The site on this bacterial RelE/StbE replicon stabilization toxin poses a mixed chemical problem. A helix presents aromatic and aliphatic side chains, while the neighbouring loops and strands carry lysines, arginines and glutamates. A binder must cover the oily surface without stranding the charges beside it.

The target sequence is: MPYKLLYSETSMKQIRKLHPQIKPVVKSKIEKLQETPFDGKGLEKELAGFQSMRAKRFRIIYKIRGNDQTVEIHDVGHRKDIYELFKDAIAK

The starting binder, a nanobody, is: QVQLVESGGGLVQAGGSLRLSCAASGSTSSIEAMGWYRQAPGKQRDFLAVIDKDGNTYYADSVKGRFTISRDNAKNTAYLQMNSLKVEDTAVYYCAALVDIDTSLFYWGQGTQVTVSS

Predicted complex (target, then binder):
């Protein structure tokens, strides 16, 4: 049985704002998570317990709720630019 | 956890070349990108170059055309080829690996000294 989908208010608003060429790609990735919810990358630090899945230049932050087989979609946003991350990183 | 070890630093005459290596160990499959920085005494650490896991590269303007970043995915090693070295390139060179884009989780090496003499 595929997992159920639950969207946060934030993720619903983000998906509504996506460019029409991108929206189907993101929705398709989210729908695939119903079949394979554990395919994402587990996150660390303040996002421990959440998963991340890439959809082109976007990433989907979600949580797996095993007790009722639900995928909770929490955030859909642009992937950060790696070049900018390296330029902004300073070791302390 | 990722550990990074730089090597290849040393003393070189101006106009010369050096190749730095950064060997990664541990959870290396999580590495999204590797890059190089340098820090001269009394100065802030400066970004030099980055290569992502797809092979895309980006350079600071100060080193474009002289420095080349590359990586060997099988060895989990990044390289910095430094040509036409100048005295102002004297610094400790640091390798960094980005593991988690969403939380900006970086791991750093201990650094290798490069000294360029005139």
């Amino acid at each position: 049985m595929p997992y159920k989908l639950l969207y946060s208010e934030t993720s619903m608003k983000q998906i509504r704002k996506l460019h029409p060429q991108i929206k189907p790609v993101v929705k398709s990735k989210i729908e695939k998570l119903q079949e394979t919810p554990f395919d994402g990358k587990g996150l660390e630090k303040e996002l421990a317990g959440f998963q991340s899945m890439r959809a082109k230049r976007f990433r989907i932050i979600y949580k797996i709720r095993g007790n009722d087989q639900t995928v909770e979609i929490h955030d859909v946003g642009h992937r950060k630019d790696i070049y900018e991350l390296f330029k902004d990183a300073i070791a302390k | 956890q990722v550990q990074l070890v730089e090597s290849g630093g040393g003393l070189v005459q101006a106009g010369g070349s050096l190749r730095l290596s950064c060997a990664a160990s541990g959870s290396t499959s999580s590495i999204e990108a590797m890059g190089w920085y340098r820090q001269a005494p009394g100065k802030q650490r400066d970004f030099l170059a980055v290569i992502d896991k797809d092979g895309n590269t980006y350079y600071a303007d100060s080193v474009k055309g002289r420095f080349t970043i590359s990586r060997d995915n099988a060895k989990n090693t990044a390289y910095l080829q430094m040509n036409s070295l100048k005295v102002e390139d004297t610094a400790v060179y640091y390798c960094a690996a980005l593991v988690d884009i969403d939380t900006s989780l970086f791991y750093w090496g201990q650094g290798t000294q490069v000294t360029v003499s005139s």

Numbering runs sequentially along each chain, not by an antibody scheme. Every structure and outcome here comes from computation, with no experimental measurement. Each step mutates the reference, the best design so far.

In the starting model, the target's F86 lies among binder residues from the framework and all three CDR loops, while CDR3 also reaches the charged loops.

## Step 1: A33L, Y58V, V99E

In the binder, A33 of CDR1 rests against the target's I82 and F86, Y58 of CDR2 against Y83, and the backbone of V99 in CDR3 hydrogen-bonds to K41. With all three mutated, predicted binding is weaker, and no reliable pose emerges. Leucine may crowd the helix, but the effects cannot be separated.

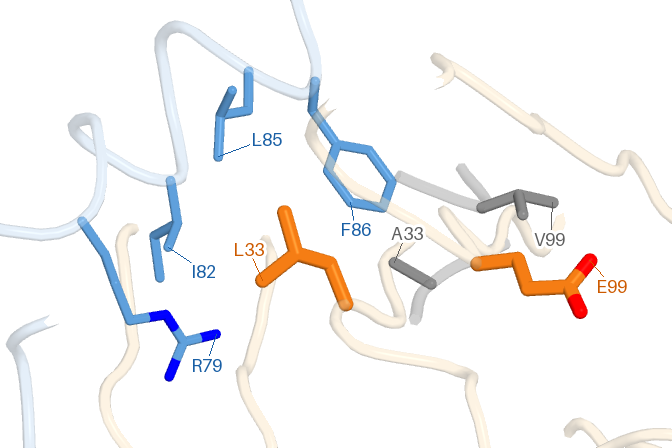
A33L and V99E near the target's R79, I82, L85 and F86, with old side chains gray, new ones orange and target residues blue. The close-ups each come from a single predicted structure, whose polar contacts are dashed; the discussion ignores those that don't recur across predictions.

## Step 2: Y58S

Serine replaces the CDR2 tyrosine that lies against the target's Y83. Predicted binding is about the same. Serine still touches Y83, and the binder's framework W108 gains contact with the target's A89. The ring appears dispensable, though the reference stays.

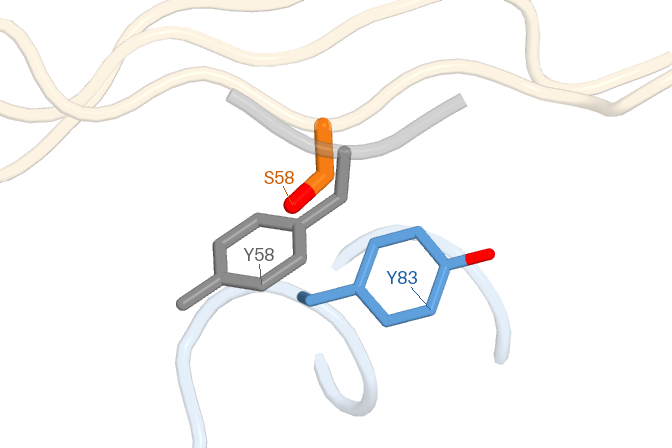
Y58S beside the target's Y83.

## Step 3: T103H

T103 of CDR3 nestles against the target's K45, E46 and L47. Histidine here gives weaker predicted binding and an uncertain placement. Its ring may be too large for a niche that suits threonine.

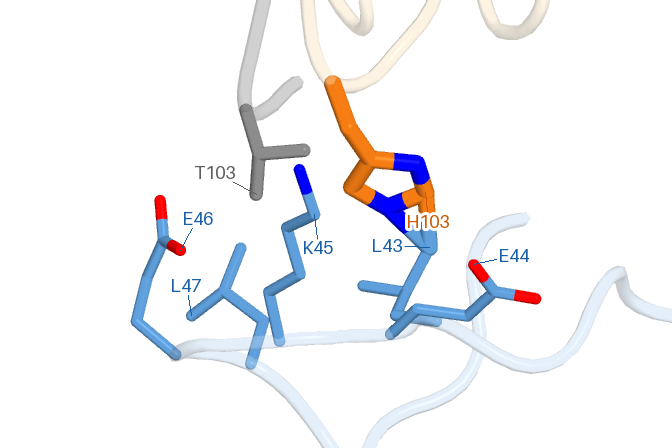
T103H beside target residues L43 to L47.

## Step 4: V99K

Lysine replaces V99, which holds the target's K41 through its backbone. Predicted binding is essentially unchanged. The hydrogen bond survives, the lysine forms a salt bridge with the target's E44, and W108 again meets A89. An exposed ion pair may barely repay the water it displaces. The mutation is not kept.

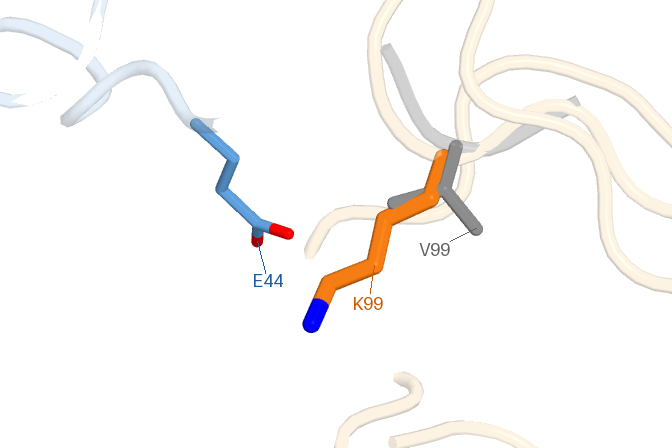
V99K with the target's E44.

## Step 5: L98G

This mutation strips the side chain from L98 of CDR3, a neighbour of the target's F86. Predicted binding weakens, leaving no dependable pose. Glycine probably opens a gap beside the ring and loosens the base of the loop.

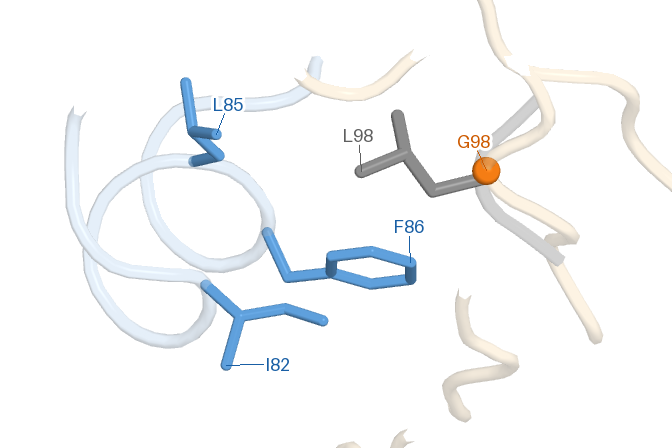
L98G near the target's I82, L85 and F86.

## Step 6: S30W, V50F, S104L

Three binder side chains grow. S30 in CDR1 grazes the target's K41, V50 in CDR2 sits against Y83 and F86, and S104 in CDR3 brushes K45, K80 and L85. Predicted binding is weaker, and the complex is poorly defined. Crowding is plausible, but this step cannot locate it.

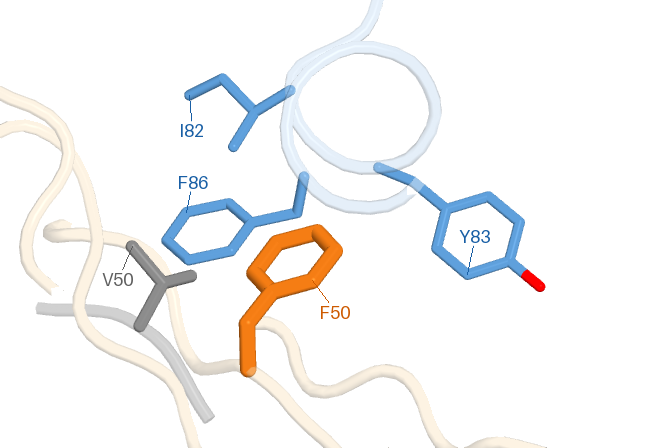
V50F facing the target's I82, Y83 and F86.

## Step 7: I101D, S104Y, F106V

Within CDR3, I101 contacts the target's K80, I82 and L85, S104 makes only glancing contact, and F106 covers L85, F86 and A89. The triple mutant has weaker predicted binding and no trustworthy pose. A charge at 101 and a smaller residue at 106 could each erode the nonpolar cover of the helix.

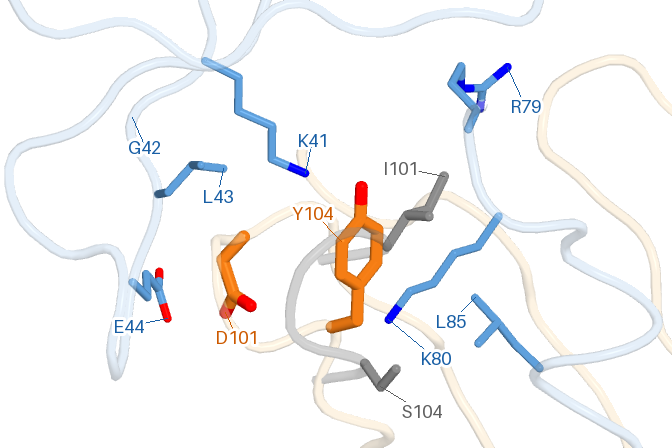
I101D and S104Y laid onto the reference pose, near the target's K41 to E44, R79, K80 and L85.

## Step 8: F106Y

A hydroxyl is added to the binder's ring over the target's L85, F86 and A89. Predicted binding is weaker, with placement unresolved. These nonpolar side chains offer no hydrogen-bond partner, so the hydroxyl may be costly to bury or simply lack room.

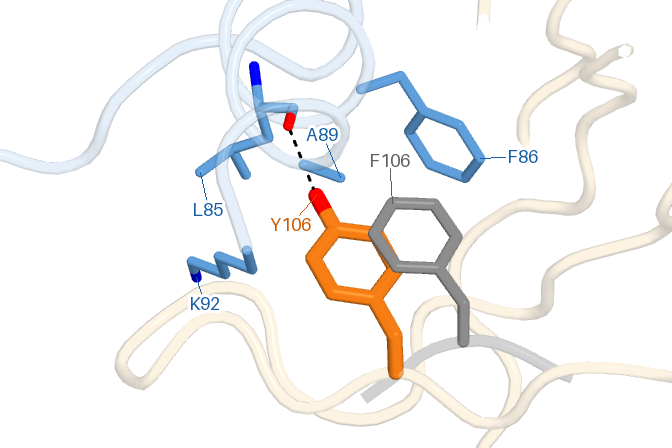
F106Y near the target's L85, F86, A89 and K92.

## Step 9: V50F

The valine against the target's Y83 and F86 now becomes phenylalanine on its own. Again predicted binding is weaker, without a credible pose. This mutation could therefore account for step 6. A third ring probably cannot fit where valine meets the target's two.

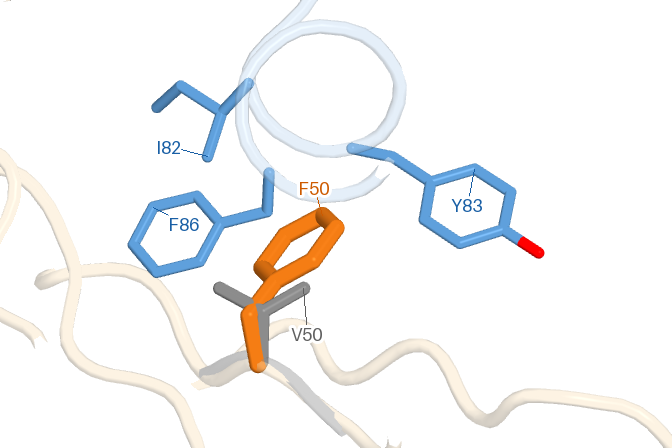
V50F laid onto the reference pose, by the target's I82, Y83 and F86.

## Step 10: D102W

D102 of CDR3 hydrogen-bonds to the target's S52 and forms a salt bridge with R59. Tryptophan brings weaker predicted binding and no settled pose. It removes the countercharge to the arginine and adds bulk, and either could matter.

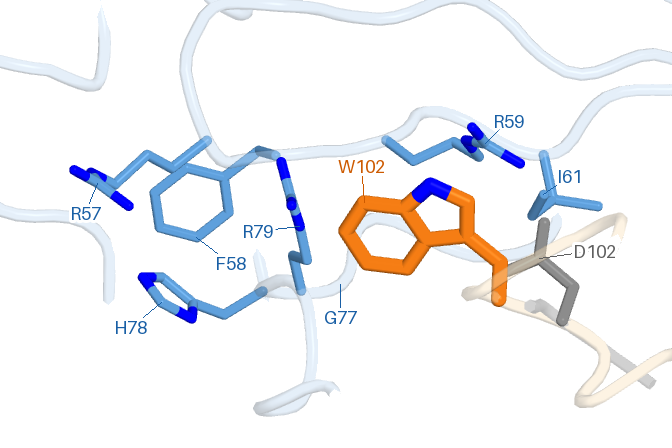
D102W among the target's R57, F58, R59, I61, H78 and R79.

## Step 11: D54E, I101D, L105E

The binder's D54 in CDR2 skims the target's R54, I101 lies on K80, I82 and L85, and L105 in CDR3 leans on K45. With these mutations, predicted binding is weaker and the pose doubtful. Acids might seem suited to basic neighbours, but two replace hydrophobic side chains, whose packing may be worth more.

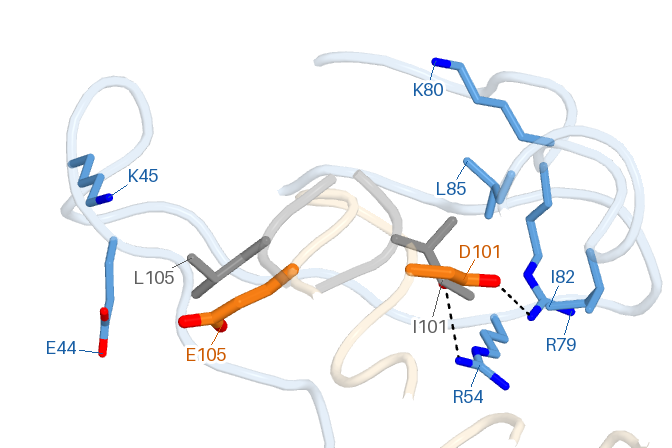
I101D and L105E near the target's E44, K45, R54, K80, I82 and L85.

## Step 12: L105G

Glycine replaces the leucine that leans on the target's K45. The result is weaker predicted binding, with no clear docking arrangement. A lysine's hydrocarbon stem is a useful packing surface, and losing that contact, or loop stiffness, may be responsible.

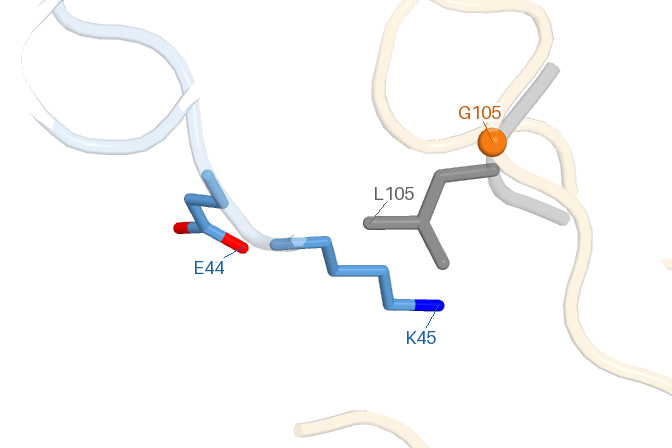
L105G beside the target's E44 and K45.

## Step 13: I101L, D102G, T103G

These consecutive CDR3 residues touch, respectively, the target's K80, I82 and L85; S52 and R59; and K45 to L47. Predicted binding is weaker, and the binder finds no convincing position. Paired glycines remove side-chain contacts and probably slacken the loop, so leucine at 101 cannot be judged separately.

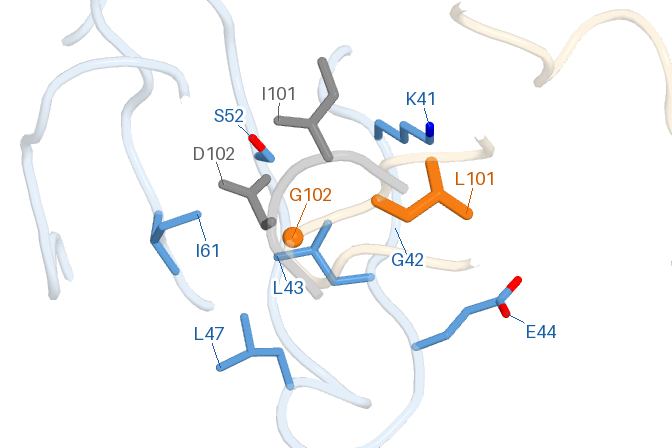
D102G and I101L laid onto the reference pose, near the target's K41 to E44, L47, S52 and I61.

## Step 14: N56D

N56 in CDR2 has no lasting contact with the target. With aspartate, predicted binding is stronger, and this design becomes the reference. D56 makes no stable contact either, but the binder's D100 now meets the target's E44, and W108 meets A89. The latter contact also accompanied neutral mutations, so the contacts do not clearly explain the gain. Long-range attraction to the basic site is one possibility.

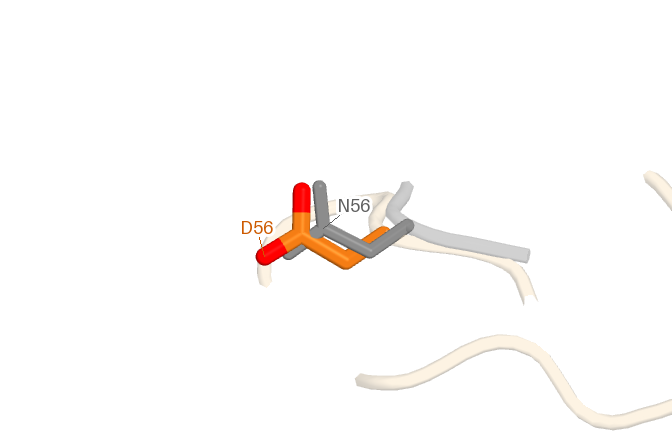
N56D, with no target residue close enough to draw.

## Step 15: I101K, S104Y, F106L

The binder's I101 and F106 cover the helix around the target's L85, which S104 only brushes. After these mutations, predicted binding is far weaker than for the new reference, and no pose is well supported. Lysine would bring positive charge near the target's K80 and leucine removes a ring, though neither is isolated.

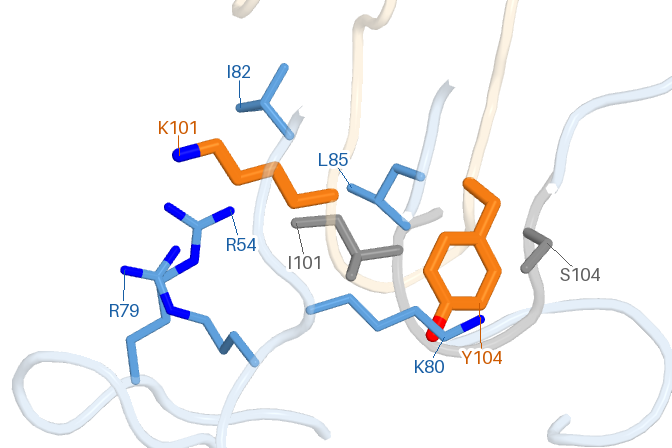
I101K and S104Y near the target's R54, R79, K80, I82 and L85.

## Step 16: A33K, S104P, F106Y

The binder's A33 and F106 both touch the target's F86, while S104 is peripheral. Predicted binding falls to a far weaker level, with the pose undetermined. F106Y was already unfavourable alone; lysine against a nonpolar patch and proline within CDR3 may add to the cost.

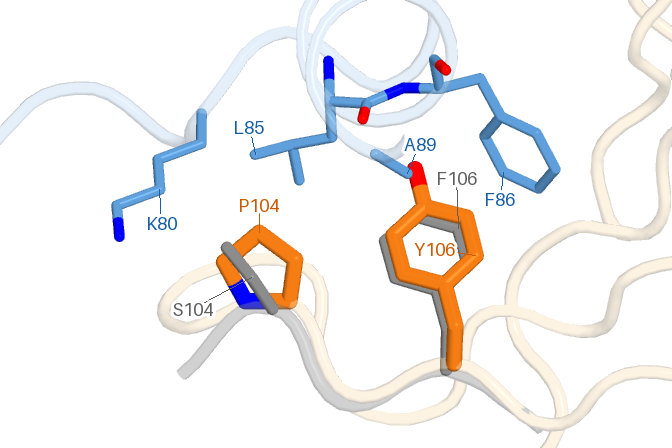
F106Y and S104P laid onto the reference pose, by the target's K80, L85, F86 and A89.

## Step 17: K53R, Y58S, D102E

The binder's K53 in CDR2 has no persistent partner, and Y58 rests on the target's Y83. In this reference, D102 touches the target's L43, pairs with R59 and makes a backbone hydrogen bond with K80. Predicted binding is far stronger, and all three mutations are kept.

E102 retains those interactions and adds packing against R59 and I61. S58 still touches Y83, and the binder's V50 regains contact with that ring. R53 approaches the target's K41, an unpromising meeting of like charges. Since Y58S was neutral earlier, the longer reach of glutamate is an attractive explanation, but no variant isolates it.

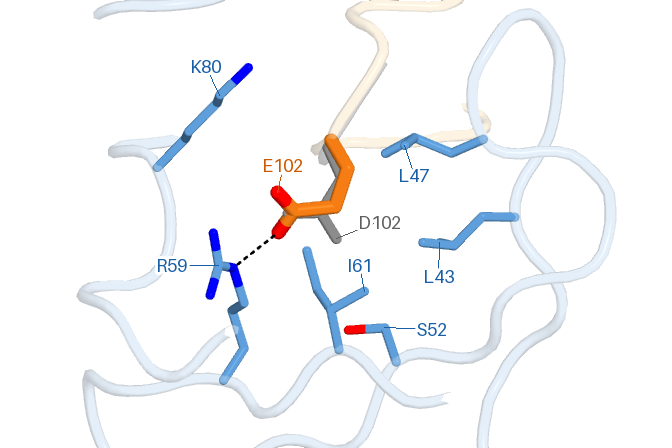
D102E among the target's L43, L47, S52, R59, I61 and K80.

## What the target wants

The best design carries K53R, N56D, Y58S and D102E. Its predicted binding is far stronger than the starting nanobody's, although the modelled interface is only moderately certain.

Its sequence is: QVQLVESGGGLVQAGGSLRLSCAASGSTSSIEAMGWYRQAPGKQRDFLAVIDRDGDTSYADSVKGRFTISRDNAKNTAYLQMNSLKVEDTAVYYCAALVDIETSLFYWGQGTQVTVSS

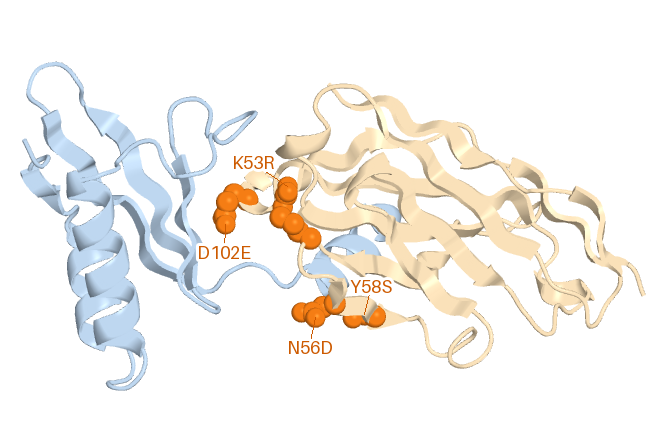
The final complex, with the target pale blue, the binder pale orange and the mutated side chains as orange spheres.

The predictions favor a closely fitted nonpolar cover for the target's I82, Y83, L85 and F86. On the binder, that means compact valine at 50, leucine at 98 and phenylalanine at 106, supported by framework Y37 and F47. A33 and I101 also line this patch, though they were only mutated alongside other residues.

At the charged edge, the predictions favor an acid at binder position 102 facing the target's R59, glutamate in the best design, with small threonine at 103 and leucine at 105 along the K45 loop. The binder's E32 and the backbone at 99 hold the target's K41. Aspartate at 56 is favored without direct contact, while 58 tolerates serine and 99 lysine.

The changes to avoid, by these predictions, are rings at 50, 102 or 103, a hydroxyl at 106, glycine at the CDR3 packing positions and, less certainly, charges against the helix's nonpolar face.